Engineer: The target is the transposon-transfer assisting protein from Eubacteriaceae.

Target sequence: MDLSTEEKQILNTLFKDIKGTTRNEMLCMLYAAKPANDGTVDSQAIIGSINGLILKIFHAEQPEMEAVFAQIPFQFED

Starting binder: SSVKEKKEMVRILLKKAEKFQKNLSPDAPEEIKNIAEIIIAAARESLSAKKDNEREYSLIIAMTEKFFRDV

Predicted complex (target, then binder):
């Protein structure tokens, strides 16, 4: 699974402060994080990156998902 | 909402998503088909788990409600 710099940043921003996650939780959080399209280039770029991430993660095989999880800085302390 | 209330909401939303998917036009956008499939898979897995996961229920509810607002 090839992730762009922007896609990696989106994952890191969304998940840096949570204890672990599952594939399903990631998909749900990504969808919920989609901003409204306000017509700006910035909003459209973020929406496109989130849509691309959702598809990549939904179609990923288990080893690909394990590699993604290993790169996210989850919070492991209570 | 209690974990029991959230679980029941996930059950309700799963049935709604399954009905929505069944009634989708073959010409519906691929994104709509994919998101419906994701919601159904996530809800089924979450409801079938041995232990309740309240955070997962909340996330499924939020995703599903946003999806149906957008369609």
């Amino acid at each position: 699974m090839d992730l762009s710099t922007e896609e990696k940043q989106i994952l890191n921003t969304l998940f840096k402060d949570i204890k672990g996650t599952t594939r399903n939780e990631m998909l749900c959080m990504l969808y919920a994080a989609k901003p409204a399209n306000d017509g700006t280039v910035d909003s459209q770029a973020i929406i496109g990156s989130i849509n691309g991430l959702i598809l990549k993660i939904f179609h990923a095989e288990q080893p690909e998902m394990e590699a993604v999880f290993a790169q996210i800085p989850f919070q492991f302390e209570d | 909402s209690s974990v029991k209330e959230k679980k029941e909401m996930v059950r309700i939303l799963l049935k709604k998503a399954e009905k929505f998917q069944k009634n989708l036009s073959p010409d519906a956008p691929e994104e709509i088909k994919n998101i419906a499939e994701i919601i159904i898979a996530a809800a089924r897995e979450s409801l079938s788990a041995k232990k309740d996961n309240e955070r997962e229920y909340s996330l499924i509810i939020a995703m599903t409600e946003k999806f149906f607002r957008d369609v």

All structures and binding changes here are computed predictions, with no measurement to confirm them.

Engineer: Binder N34, in helix 2, rests against target L55, and binder F67, in helix 3, against target Y31. True or false: N34A/F67L would boost predicted affinity.

Analyst: False; predicted affinity falls sharply, and no reliable bound arrangement emerges. Both side chains shrink, which may leave gaps beside those hydrophobic target residues.

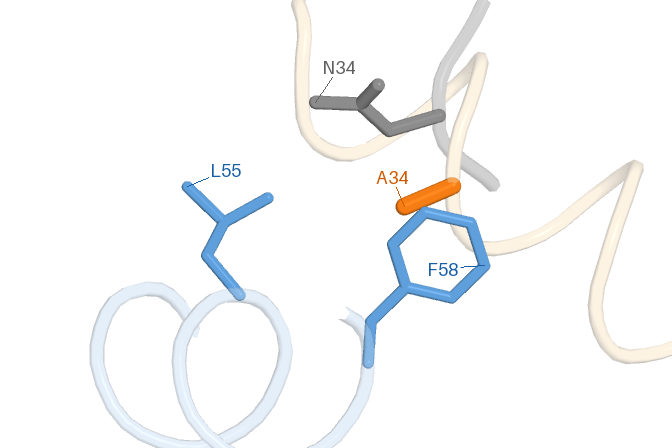
Binder substitution N34A near target L55 and F58, with the old side chain gray, the new one orange and target residues blue. Here and below, any dashes link polar atoms that lie close in one sampled model; some don't hold up in repeat predictions, and the text doesn't count them.

Engineer: Binder E31 forms a salt bridge with target K34, while binder I35 and F67 touch target Y31. Is E31K/I35L/F67Y something I'd regret ordering, binding-wise?

Analyst: Probably; modelled binding gets much worse, with no dependable placement. A lysine facing the target's lysine could turn attraction into repulsion, though either change beside the tyrosine may contribute.

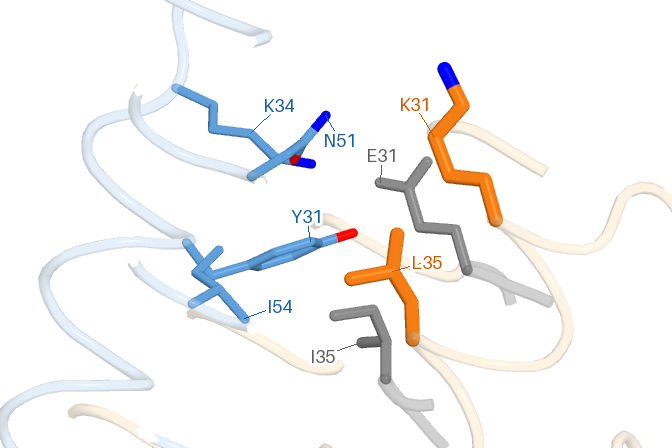
Binder I35L and E31K with target Y31, K34, N51 and I54.

Engineer: Binder A42 sits against target N24, L59 against target E25, C28 and M29, and F67 against target Y31. True or false: A42S/L59Y/F67N makes a weaker predicted binder.

Analyst: True, far weaker, and the complex is uncertain. Tyrosine may be too bulky for the leucine's site, and the other two substitutions put polar groups where nonpolar ones fit.

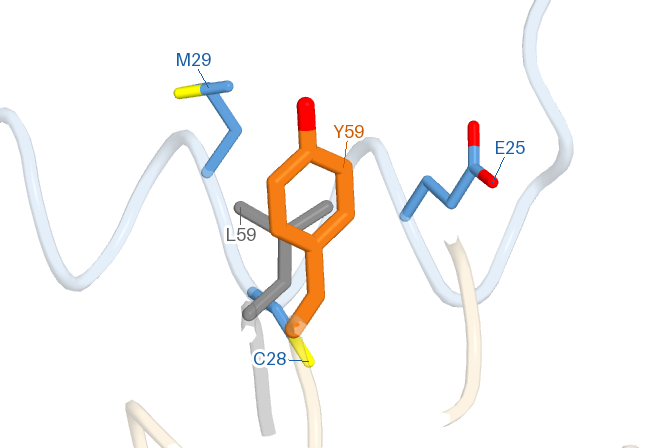
Binder L59Y with target E25, C28 and M29.

Engineer: Binder E37 touches target F58, and R55 pairs with target E25. Binder K66 lies against target Y31 and A32 and hydrogen-bonds to target K34's backbone. True or false: E37W/R55K/K66L would raise predicted affinity.

Analyst: False; expected affinity drops steeply, without a credible docking. Leucine's side chain cannot donate that hydrogen bond, lysine has less reach than arginine, and tryptophan is large. Any of these could matter.

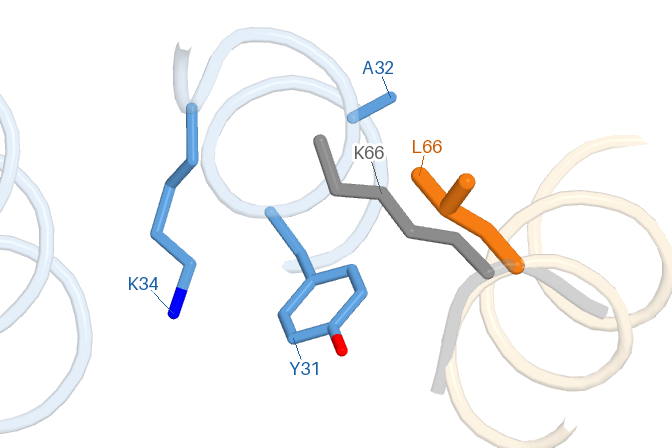
Binder K66L with target Y31, A32 and K34.

Engineer: Binder E30 has no lasting target contact, and D70, in helix 3, hydrogen-bonds to target Y31. Would I regret ordering E30Q/D70K?

Analyst: No, it improves predicted binding and becomes the reference. Q30 stays off the target and K70 only grazes the tyrosine, so the contacts don't explain the gain. The binder's more positive charge might help.

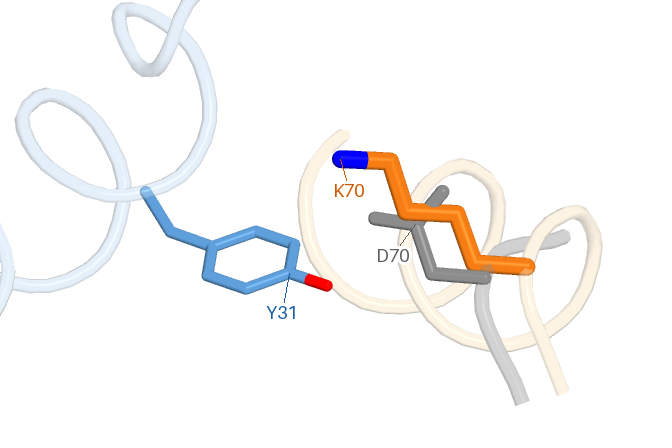
Binder D70K with target Y31.

Engineer: Binder I35 touches target Y31, and R55 pairs with target E25. Binder E56 hydrogen-bonds to target T22 but also lies against E25, a like charge. True or false: I35T/R55Q/E56K weakens predicted binding.

Analyst: True, greatly, and no trustworthy complex forms. Lysine at 56 might seem to suit the target's glutamate, but giving up the arginine's salt bridge and the existing threonine bond may cost more.

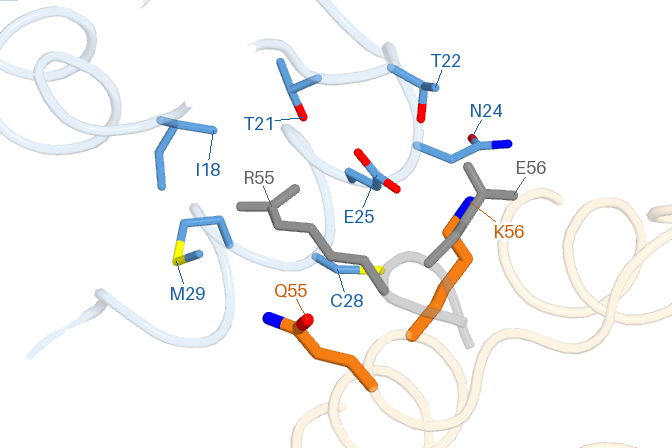
Binder E56K and R55Q with target residues including T22, N24 and E25.

Engineer: In binder helix 2, E31 pairs with target K34, N34 touches target L55, and A42 touches target N24. True or false: E31A/N34R/A42G would boost modelled affinity.

Analyst: False; modelled affinity plunges, and the binder's position is unresolved. Alanine cannot make the salt bridge, arginine brings bulk and charge beside a leucine, and glycine tends to loosen a helix.

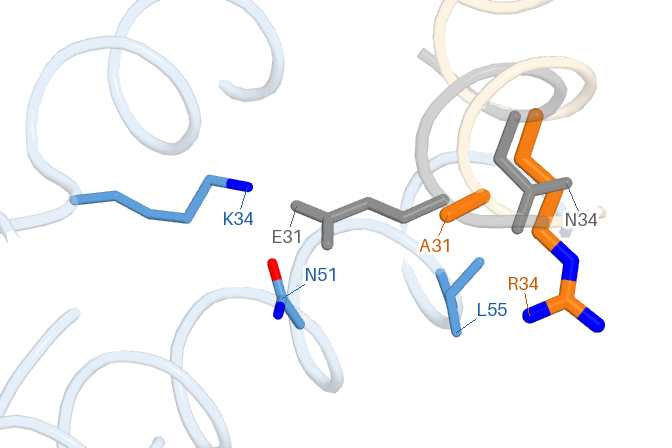
Binder N34R and E31A with target K34, N51 and L55.

Engineer: Binder E37 now only brushes target F58, R55 pairs with target E25, and M63 lies against target C28 and Y31. Is E37D/R55P/M63A an order I'd regret?

Analyst: Probably; predicted binding is far worse, with no convincing fit. Proline removes the charge and may distort helix 3, while alanine would leave most of the methionine's space empty.

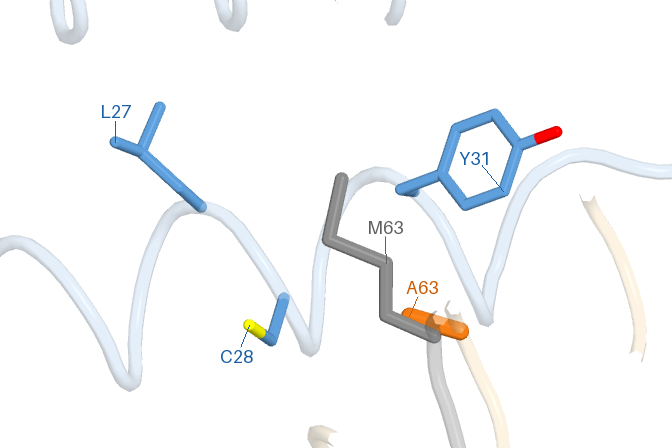
Binder M63A with target L27, C28 and Y31.

Engineer: Binder M63 contacts target C28 and Y31. Binder K66 leans on that tyrosine and hydrogen-bonds to the backbone of target Y31, A32 and K34. True or false: M63L/K66R makes a weaker predicted binder.

Analyst: True, much weaker, and it finds no reliable placement. Both changes look conservative, but branched leucine may not fit where flexible methionine does. This pair alone can't tell us which is responsible.

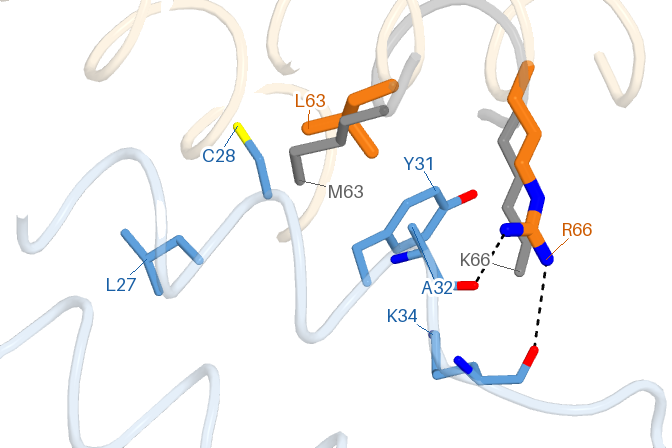
Binder K66R and M63L with target L27, C28, Y31, A32 and K34.

Engineer: Binder N34 touches target L55, I35 touches target Y31, and E65 has no persistent target contact. True or false: N34D/I35T/E65K would increase predicted affinity.

Analyst: True, predicted affinity goes up, and this becomes the reference, retaining Q30 and K70. D34 and T35 keep the same partners, and K65 stays off the target. Binder R55 and E56 gain close contact with target E25 and N24, respectively, so the binder may seat slightly differently. No single substitution can take credit, but I35T's tolerance here casts suspicion on R55Q/E56K in the earlier mutant.

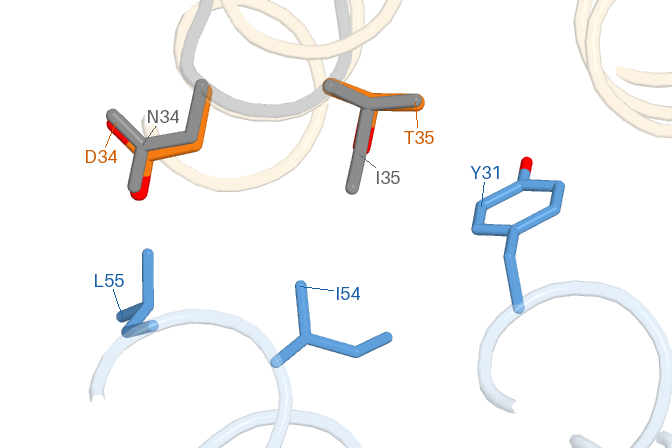
Binder I35T and N34D with target Y31, I54 and L55.

Engineer: Binder A43 makes no regular target contact, and E45 hydrogen-bonds to target N24. Binder K66 touches target Y31 and bonds to the backbone there and at A32 and K34. Would I regret ordering A43S/E45S/K66R?

Analyst: No, predicted binding improves greatly, and all three enter the reference. S43 stays off the target, while S45 keeps the bond to target N24, which gains hydrogen bonds from binder E56 and the backbone of binder A42. The shorter serine may let helix 2 settle closer. R66 lies against target Y31 and A32 and bonds to the backbone of target A32 and K34. Binder I60 and F67 lose their close contact with target C28 and Y31, respectively. Since arginine works here, M63L looks the likelier cause of the M63L/K66R setback.

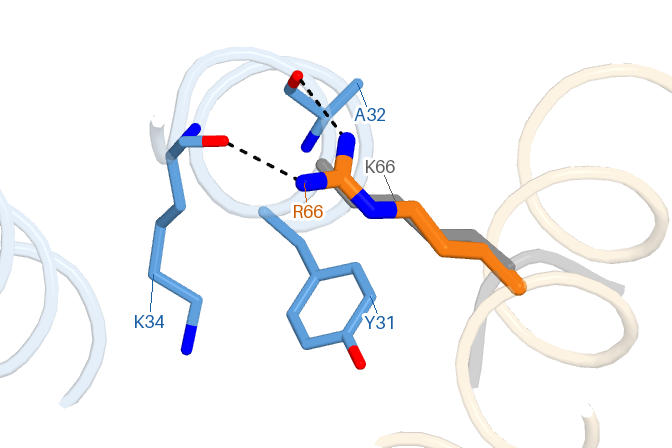
Binder K66R with target Y31, A32 and K34.

Engineer: Binder E56 hydrogen-bonds to target T22 and N24, close to target E25. Binder F67 and K70 only skim target Y31. True or false: E56D/F67V/K70V weakens modelled binding.

Analyst: True, severely, leaving no dependable complex. Aspartate keeps the charge but may be too short for both bonds. Valine also favors helices poorly, so two of them could unsettle the end of helix 3.

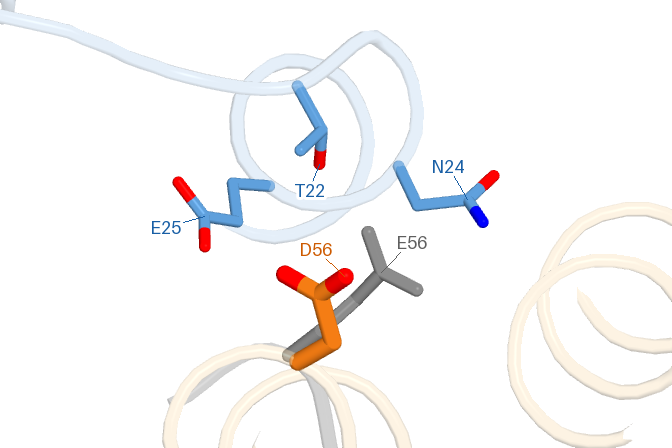
Binder E56D, overlaid on the reference's pose, with target T22, N24 and E25.

Engineer: Binder E31 forms its salt bridge with target K34, and E37 rests against target F58. True or false: E31Q/E37T would boost predicted affinity.

Analyst: False; predicted affinity goes down. Q31 hydrogen-bonds to target N51 instead, and T37 still touches the phenylalanine. A neutral bond may be a poor exchange for the charge pair, though threonine could share the blame.

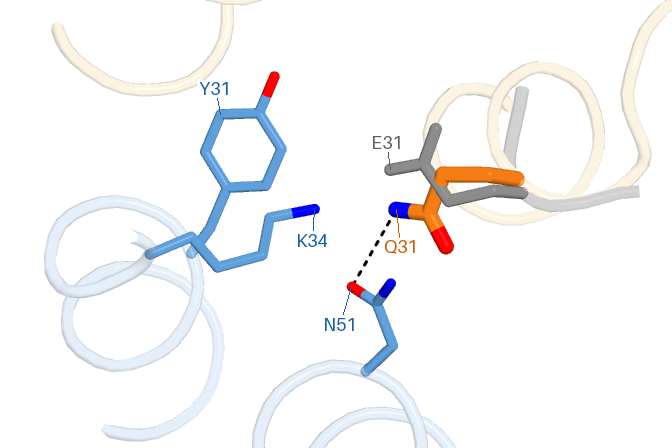
Binder E31Q with target Y31, K34 and N51.

Engineer: Binder D34 touches target L55, S45 bonds to target N24, and R66 contacts target Y31, A32 and the K34 backbone. Is D34N/S45E/R66K, restoring three starting residues, something I'd regret ordering?

Analyst: Probably; expected binding gets worse. The restored residues keep broadly the same partners, and binder F67 regains target Y31, but target N24 loses its bonds to binder E56 and the A42 backbone. Those bonds again accompany S45 and R66, suggesting that this network matters. S43 remains, so it doesn't secure them by itself.

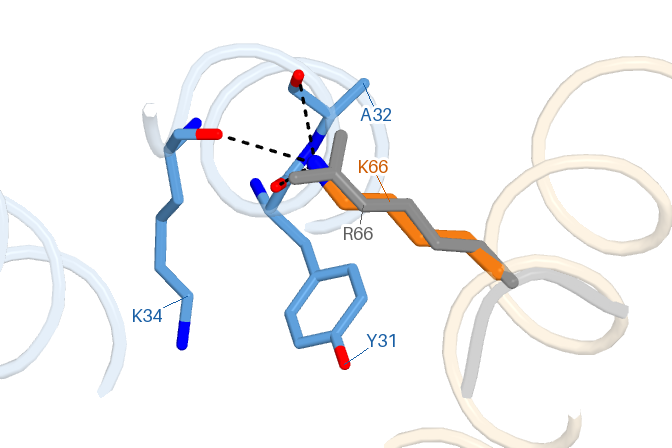
Binder R66K with target Y31, A32 and K34.

Engineer: Binder D27, in a loop, and S58, in helix 3, have no consistent target contacts, and K70 grazes target Y31. True or false: D27E/S58A/K70E makes a weaker predicted binder.

Analyst: False; predicted binding barely shifts, so the reference stays. E27 and A58 remain off the target, and E70 still just brushes the tyrosine. Binder E31 gains a bond to target N51 and R66 one to target Y31's backbone, while binder I38 loses contact with target L27. Position 70 seems to accept either charge, which argues against positive charge there explaining the earlier gain.

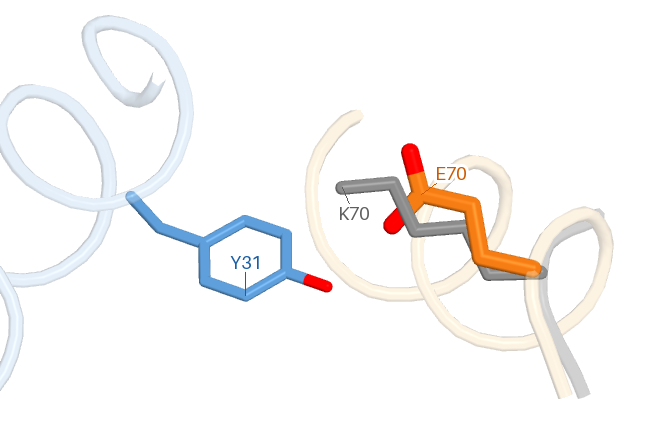
Binder K70E with target Y31.

Engineer: Binder S46 lightly touches target N24, R55 pairs with target E25, and E56 bonds to target T22 and N24. True or false: S46T/R55Y/E56L would lift predicted affinity.

Analyst: False; computed affinity falls a long way, with no credible bound position. Leucine relieves the like-charge pairing but cannot make the glutamate's hydrogen bonds, and tyrosine cannot form a salt bridge. This polar patch probably needs polar partners.

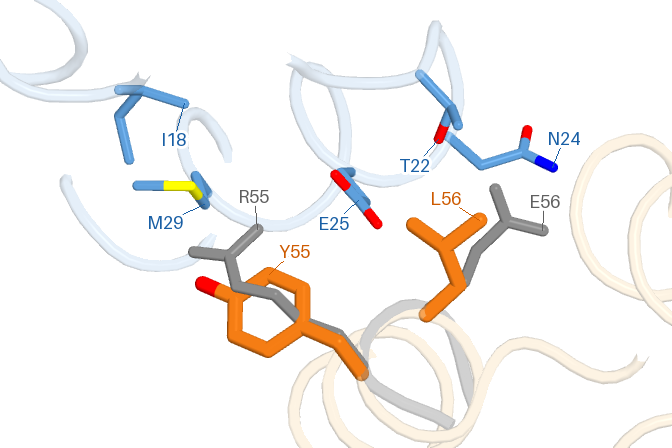
Binder E56L and R55Y, overlaid on the reference's pose, with target residues including T22, N24 and E25.

Engineer: Binder E37 touches target F58, A42 nestles against target N24 and bonds to it through the backbone, and R55 pairs with target E25. Would I regret ordering E37L/A42L/R55Q?

Analyst: Probably; predicted binding is much worse, and the docking is uncertain. Leucine could suit the phenylalanine, but at 42 it may crowd the asparagine, and glutamine gives up the charge pair.

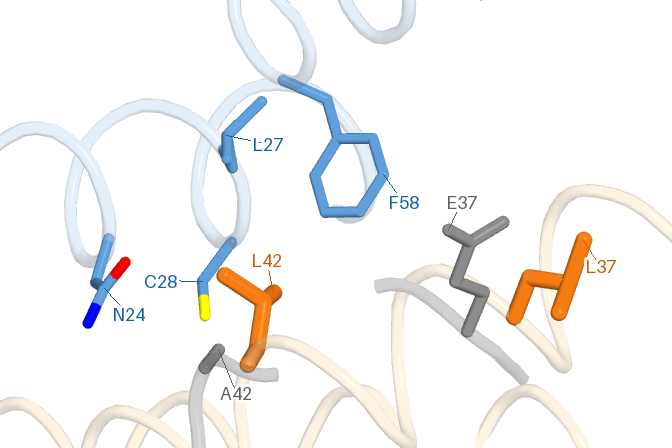
Binder A42L and E37L with target N24, L27, C28 and F58.

Engineer: Which design comes out best overall?

Analyst: The reference carrying E30Q/N34D/I35T/A43S/E45S/E65K/K66R/D70K. It has a confidently modelled interface and is predicted to bind far better than the start.

Its sequence is: SSVKEKKEMVRILLKKAEKFQKNLSPDAPQEIKDTAEIIIAASRSSLSAKKDNEREYSLIIAMTKRFFRKV

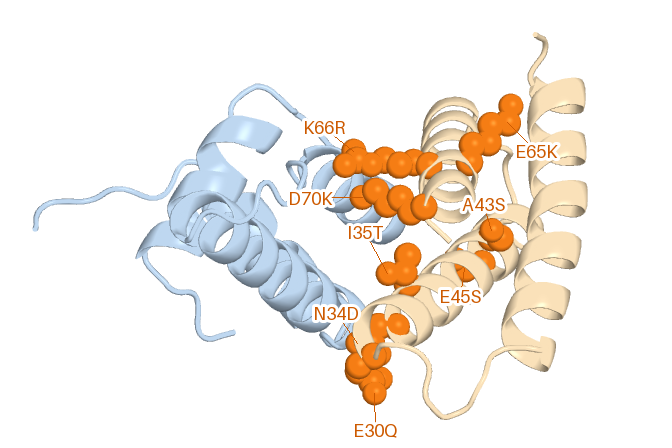
The final complex, with the target pale blue, the binder pale orange and side chains that differ from the start as orange spheres.

Engineer: What does this target want from a binder?

Analyst: The predictions favor two helices with a nonpolar center and polar anchors on either side. Binder L59 and M63 cover target C28 and its neighbors, while I38 and A41 meet target F58. Binder D34, T35 and E37 rest against target L55, Y31 and F58, respectively, so polar side chains can serve there.

On one side, the favored pattern is alanine at binder 42, serine at 45 and glutamate at 56 around target N24, with binder N53 and R55 engaging target E25. On the other, it is glutamate at binder 31 for target K34, and a long hydrogen-bond donor at 66, arginine in the best design, reaching the target's backbone.

The predictions caution against losing either salt bridge, resizing binder 42, 59 or 63, or replacing E56. Every mutant replacing binder F67 also fares badly despite its slight final contact, perhaps because it supports the binder's fold. Binder 27, 58 and 70 look more forgiving. Every mutant combines substitutions, so these preferences for individual positions remain inferences.